Student: The target is a rhodanese-like domain-containing protein from Actinomycetota: MTDWEHPADAATAAGYFSARLACETDCADVAVARADPDLGGRLVVIDARSADAYAAGHLPGAVRLPEPTVESLAAFGDDALLVTYCWGPHCNGATKLASRIAALGFGVREMLGGVWGWQQEGFELETQS

The starting design is a 74-residue minibinder: QLPTREDFAELFREGDADRAFDLAFDEVAKGPNAKPPEALAEFQQELLKLMERQGSGYFVASDEMLDLIMEVIQ

Predicted structure:
């Protein structure tokens, strides 16, 4: 239950929310980045879901990386912009994968909304694997 | 052998919706009653429609969502 009487102090809250902005993105921003002539080729969208869910429909150009390693991540290139996603709100698979990627020393963001949010924005899914 | 309705309901109650959906998709694709690829895509679309109608998604497993999962994995 929320302790409404004891919110975090302002400095703590400012740090937390700044970190969220640095670690997260949303479906609309990913769609814009994909279409951008400078960013589009650098963006690596990583589906954290199972192979069967991926086959059922995934973000255009998304790849799976179930077991990230320094080698597999480095293979995306030095300028890669890594983004994880999963099903949608209340799913933390993308967060868990992002945490592992970051622990290996690579920058990463989580796309909020997942497949559900992507489709809610009116964006298409890809079924070719 | 097949996951039960209660198995899925418990995963949703525990907040492990990722595992619930992954398990459901794996059963459709590779379970005893495996379905062709177009059925996976159709299942995903029906699931996403239910999540949209529920507003907040699937964190509160509805009887309708559980019914869909159990029907498709049969």
């Amino acid at each position: 239950m929320t302790d409404w009487e004891h919110p975090a102090d302002a400095a703590t809250a400012a740090g937390y929310f700044s970190a969220r902005l640095a670690c997260e993105t949303d479906c609309a921003d990913v769609a814009v980045a994909r279409a951008d002539p400078d960013l589009g080729g650098r963006l690596v969208v990583i589906d954290a879901r199972s192979a069967d869910a991926y086959a059922a429909g995934h973000l255009p150009g998304a790849v799976r990386l179930p077991e990230p390693t320094v080698e597999s991540l480095a293979a995306f290139g030095d300028d890669a912009l890594l983004v994880t996603y999963c099903w949608g709100p209340h799913c933390n698979g993308a967060t868990k994968l992002a945490s592992r990627i970051a622990a290996l020393g690579f920058g990463v963001r989580e796309m909020l909304g997942g497949v559900w949010g992507w489709q809610q924005e009116g964006f298409e899914l890809e079924t070719q694997s | 052998q097949l996951p039960t309705r209660e198995d899925f309901a418990e995963l949703f109650r525990e907040g492990d919706a990722d595992r619930a959906f992954d398990l459901a998709f794996d059963e459709v694709a590779k379970g005893p009653n495996a379905k062709p690829p177009e059925a996976l895509a159709e299942f995903q679309q029906e699931l996403l429609k239910l999540m949209e109608r529920q507003g907040s998604g699937y964190f509160v497993a509805s009887d309708e969502m559980l019914d869909l999962i159990m029907e498709v994995i049969q």

Where do they meet?

Tutor: The binder's helix 2 lies along the target's Ser50, Asp52, Ala53, Trp87 and Cys91. Helix 3 runs from the target's Ala56 and Arg49 to Val115, Trp116 and Gln120, and a binder loop touches target His90. Every structure and every effect on binding discussed here is computed rather than measured.

Student: What happens in the first trial, with the binder's Phe21 to Tyr and Lys30 to Asn in helix 2?

Tutor: The pair comes out ahead in the prediction and is kept. Phe21 touches only the target's Trp87, whereas Tyr21 also reaches Cys91 and His90, hydrogen bonding to the latter. Asn30 replaces a salt bridge to target Asp52 with a hydrogen bond, and binder Leu47 settles against Trp87. The tyrosine hydroxyl looks useful, but neither change can take the credit alone.

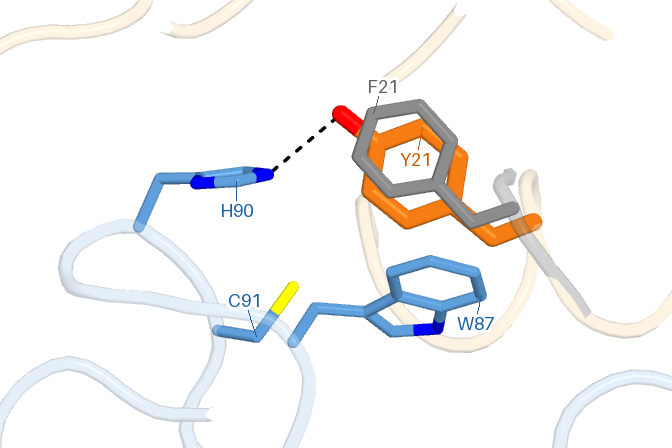
Phe21 to Tyr beside target Trp87, His90 and Cys91, with the old side chain gray, the new one orange and target residues blue. Each close-up shows one of several predicted models, with close polar atoms joined by dashes; a bond that most other predictions lack is treated as absent in the text.

Student: What about Asp18 to Ser in helix 2, with Phe59 to Ala in the loop?

Tutor: That comes out behind the best design so far. Asp18 rests on the target's Cys91 and hydrogen bonds to its Gly93 backbone, while the shorter serine only grazes the area. Ala59 still touches target His90, as Phe59 does. The lost hydrogen bond is a plausible cause, though the smaller loop residue may contribute.

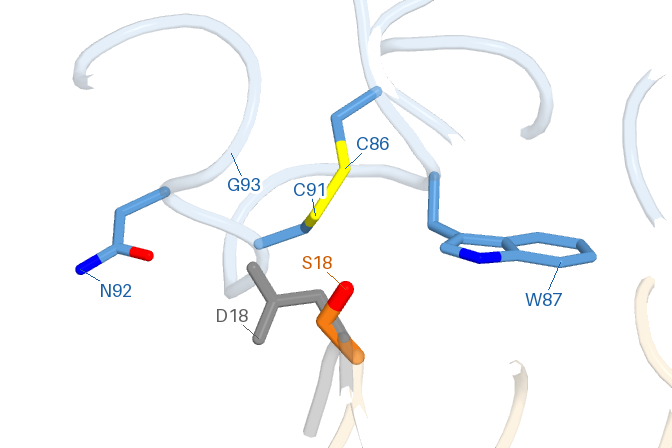
Asp18 to Ser near target Cys86, Trp87, Cys91 and Gly93.

Student: And Tyr21 to Trp with Asp26 to Asn, both in helix 2?

Tutor: The prediction puts this trial behind. Trp21 keeps contact with the target's Trp87 but loses His90 and Cys91, and binder Met51 comes off Trp87. Asn26 removes a negative charge near target Asp52 and hardly touches it. Any relief from repulsion seems too small to offset losing tyrosine's contacts.

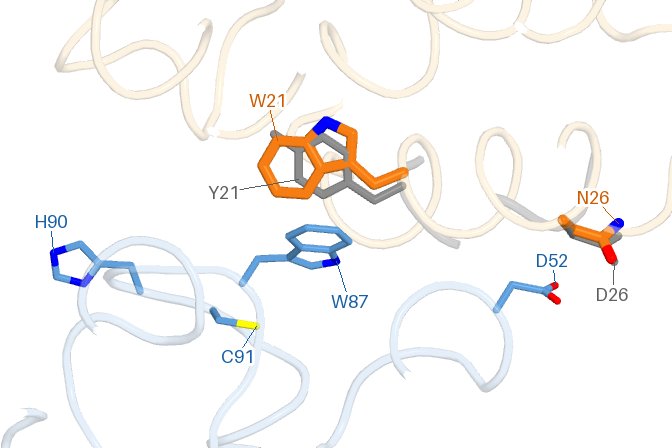
Tyr21 to Trp and Asp26 to Asn, with target Asp52, Trp87, His90 and Cys91.

Student: How does Phe25 to Leu, in the same helix, fare?

Tutor: It comes out ahead and is carried forward. Leucine keeps the ring's contacts with target Asp52, Ala53 and Trp87, giving up Ala56. Binder Leu47 leaves Trp87, but binder Asp22 gains hydrogen bonds to that tryptophan and to the target's Ser50 backbone. A smaller hydrophobic side chain may let the helix settle where those bonds can form.

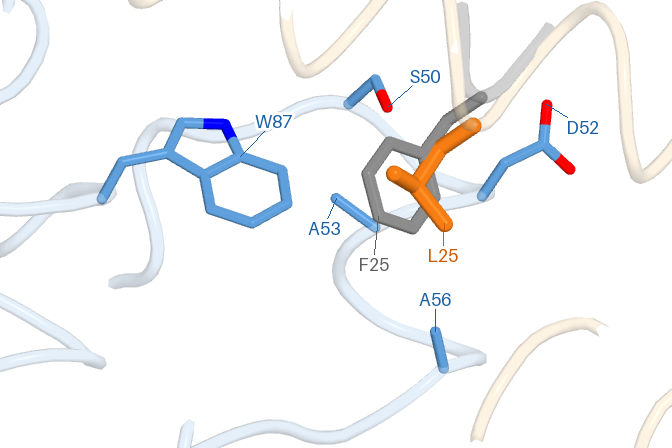
Phe25 to Leu among target Ser50, Asp52, Ala53, Ala56 and Trp87.

Student: What of Leu25 to Met, together with Met51 to Phe in helix 3?

Tutor: This pair falls behind in the prediction. Met25 touches the same target residues as leucine. Met51 spans the target's Trp87, His90 and Trp116, but Phe51 retains only Trp116. A rigid ring may fit among three aromatic neighbours less easily than a flexible chain.

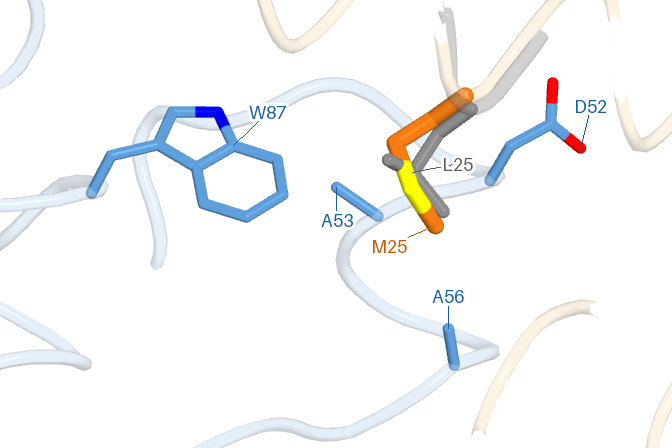
Leu25 to Met beside target Asp52, Ala53, Ala56 and Trp87.

Student: And Leu25 to Met by itself?

Tutor: It lands far behind the best design so far. Leucine sits against target Asp52, Ala53 and Trp87, but with methionine the binder cannot be placed reliably. The contacts do not explain why this fares worse than the preceding pair.

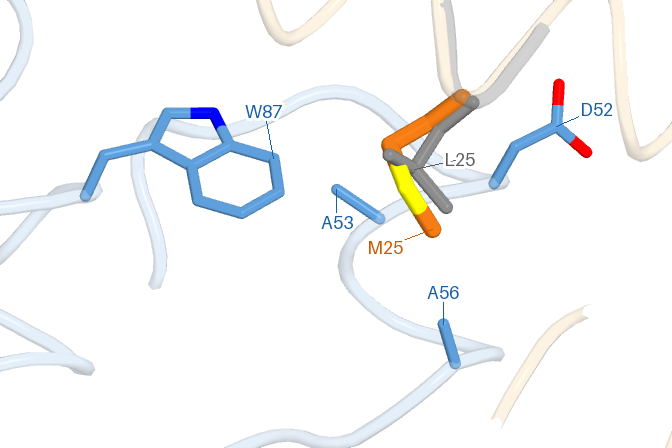
Leu25 to Met laid onto the earlier design's pose, near target Asp52, Ala53, Ala56 and Trp87.

Student: What does Met51 to Glu with Phe59 to Leu do?

Tutor: The design comes out far behind. Of methionine's three aromatic partners on the target, Glu51 only brushes His90, and Leu59 loses the loop position's steady contact with that histidine. A carboxylate is costly to take out of water and probably suits this patch poorly, although the two effects cannot be separated.

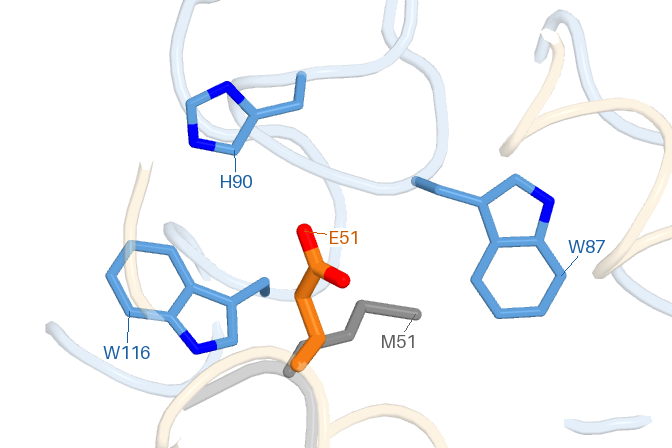
Met51 to Glu with target Trp87, His90 and Trp116.

Student: Suppose the changes are Asp18 to Ser and Tyr21 to Arg?

Tutor: Then the prediction is far behind, with no dependable arrangement of the complex. The original residues hydrogen bond to the target's Gly93 backbone and His90, respectively, and both touch Cys91. Shortening one and swapping the other's ring for a long, charged chain may undo that whole corner.

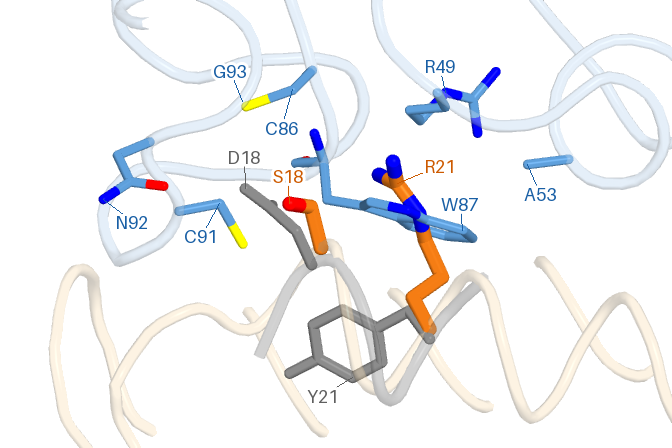
Asp18 to Ser and Tyr21 to Arg laid onto the earlier design's pose, near target Arg49, Trp87, Cys91 and Gly93.

Student: In helix 3, how about Leu40 to Glu and Leu48 to Ile?

Tutor: Together they come out behind. Leu40 rests against target Ala56, which Glu40 scarcely reaches, and a methyl group offers a charge little in return. Ile48 retains leucine's contacts with target Val115 and Trp116, while binder Phe59 loses His90. Either the lost hydrophobic contact or isoleucine's different branching could be responsible.

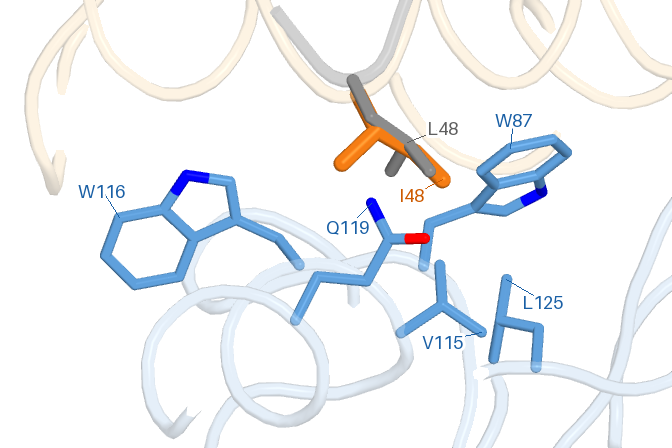
Leu48 to Ile among target Trp87, Val115, Trp116, Gln119 and Leu125.

Student: And Ala41 to Pro with Leu48 to Tyr, in that same helix?

Tutor: This trial ends far behind, and its placement is too uncertain to read contacts from. Ala41 only skims target Ala56, but proline lacks the backbone hydrogen that a helix uses for bonding. Tyrosine may also be too bulky where Leu48 meets target Val115 and Trp116.

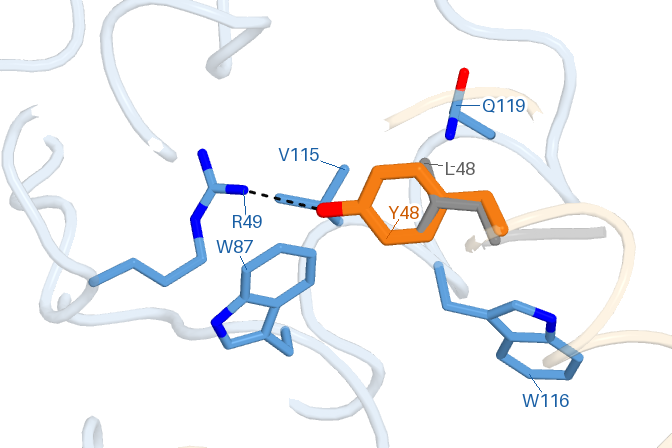
Leu48 to Tyr with target Arg49, Trp87, Val115, Trp116 and Gln119.

Student: What follows from Asp22 to Met in helix 2?

Tutor: It drops far behind in the prediction. Asp22 hydrogen bonds to the target's Ser50 backbone and Trp87, while the variant has no trustworthy pose. Methionine cannot stand in for a carboxylate as an acceptor, which suggests these bonds help position the helix.

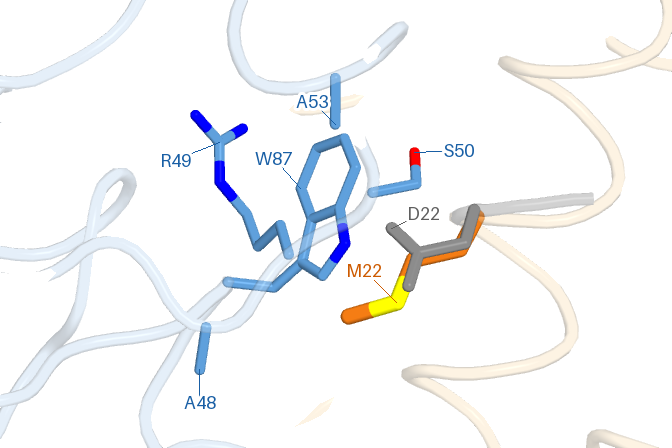
Asp22 to Met laid onto the earlier design's pose, beside target Arg49, Ser50 and Trp87.

Student: How does the binder's Glu52 to Asn, in helix 3, turn out?

Tutor: It comes out far behind, without a reliable complex. Glu52 lies against the target's Trp116 and Gln120. Asparagine is shorter and neutral, and it favors helices less, so either reach or helix stability could suffer. The contacts alone do not account for so large a drop.

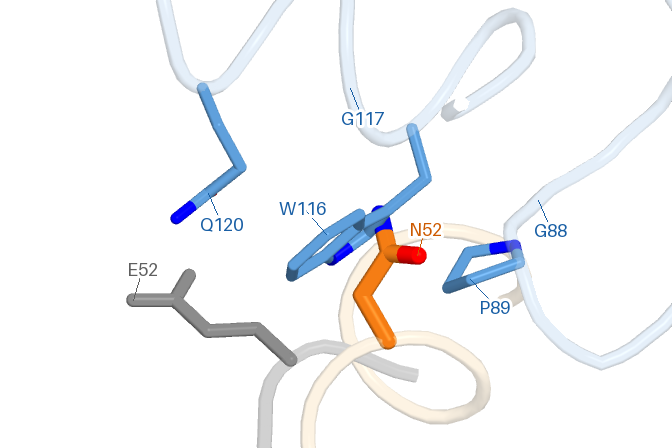
Glu52 to Asn laid onto the earlier design's pose, near target Trp116, Gly117 and Gln120.

Student: What about Asp18 to Trp in helix 2?

Tutor: The prediction places it far behind and leaves the binder's position unresolved. Aspartate fits against target Cys91 and accepts a hydrogen bond from the Gly93 backbone. Tryptophan offers no comparable acceptor and probably crowds the spot.

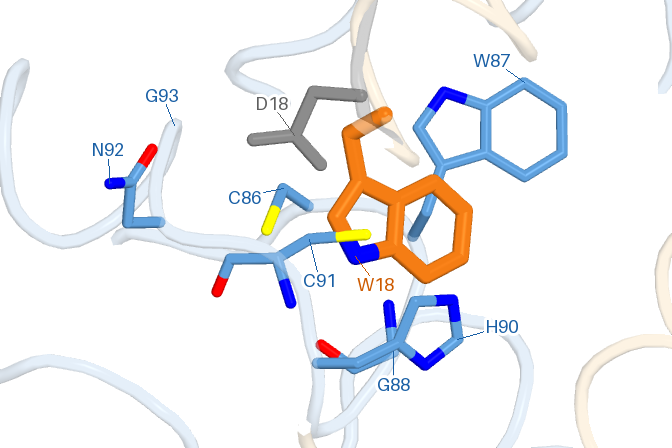
Asp18 to Trp laid onto the earlier design's pose, by target Cys86, Cys91, Asn92 and Gly93.

Student: And Gln44 to Lys in helix 3?

Tutor: That is far behind too, with no credible placement. Gln44 hydrogen bonds to the target's Arg49 and Gly57 backbone while lying against Ala56 and Trp87. Its amide can both donate and accept, whereas lysine only donates and would presumably bring positive charge close to the arginine.

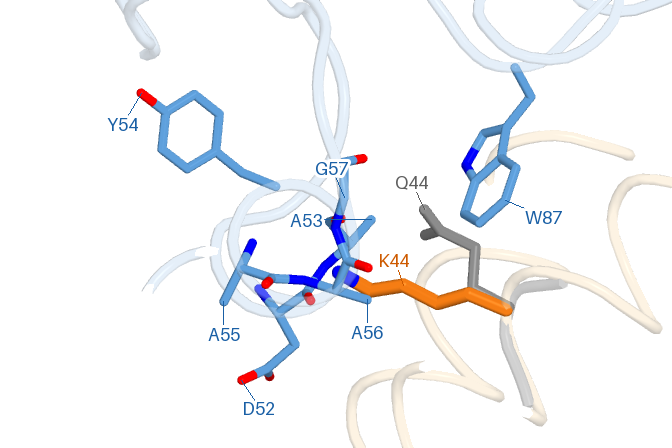
Gln44 to Lys laid onto the earlier design's pose, near target Ala56, Gly57 and Trp87.

Student: What happens with Leu25 to Met plus Glu71 to Arg in helix 4?

Tutor: The pair comes out ahead, and both changes are kept. Met25 touches target Asp52, Ala53 and Trp87 just as leucine does, and binder Leu47 returns to Trp87. Since Met25 alone is far behind, Arg71 makes the difference in this setting, yet neither it nor Glu71 has a lasting contact with the target. It might act through the binder's fold or overall charge, but the contacts leave the reason open.

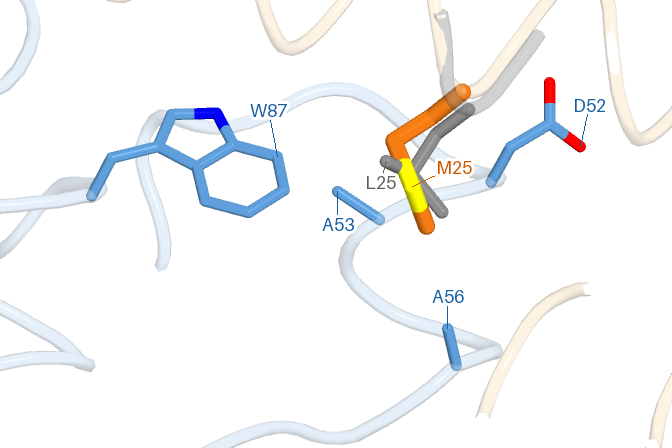
Leu25 to Met against target Asp52, Ala53, Ala56 and Trp87.

Student: How does Met51 to Val, in helix 3, compare?

Tutor: It comes out far behind the best design so far. Valine keeps the target's Trp116 but loses Trp87 and His90, and binder Met25 slips off target Asp52. Being hydrophobic is apparently not enough here, and the short, branched side chain seems unable to match methionine's reach.

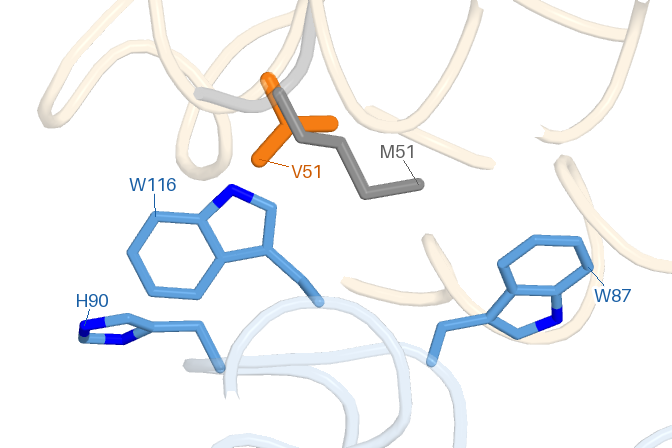
Met51 to Val with target Trp87, His90 and Trp116.

Student: Which design is best overall?

Tutor: It carries Phe21 to Tyr, Phe25 to Met, Lys30 to Asn and Glu71 to Arg. It comes out far ahead of the start, with a confidently predicted interface. Its sequence is: QLPTREDFAELFREGDADRAYDLAMDEVANGPNAKPPEALAEFQQELLKLMERQGSGYFVASDEMLDLIMRVIQ

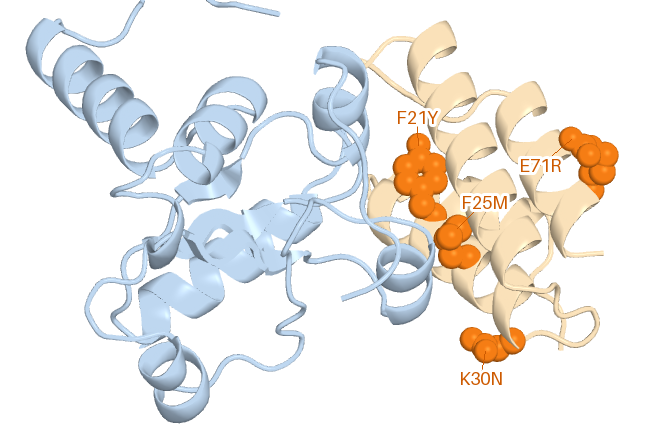
The whole final complex, with the target pale blue, the binder pale orange and side chains that differ from the start as orange spheres.

Student: So what does this target want from a binder?

Tutor: The predictions favor hydrophobic packing around the target's Trp87 and Trp116, edged by well-placed hydrogen bonds. In binder helix 2, that means small acceptors at Asp18 and Asp22 for the target's backbone, and Tyr21, which covers Trp87 and bonds to His90. Binder position 25 takes a medium-sized hydrophobic residue, either leucine or, when accompanied by Arg71, methionine.

In helix 3, they favor the Gln44 amide for target Arg49 and Gly57, a long, flexible Met51 across the aromatic patch, and Glu52 beside target Trp116 and Gln120. The binder's Leu40, Leu48 and Phe59 also look worth keeping, though that evidence comes only from paired changes.

They disfavor tryptophan at binder positions 18 and 21, a hydrophobic replacement for Asp22, positive charge at 44, and short, rigid or charged side chains at 51, with the firmest evidence where a change is tried alone.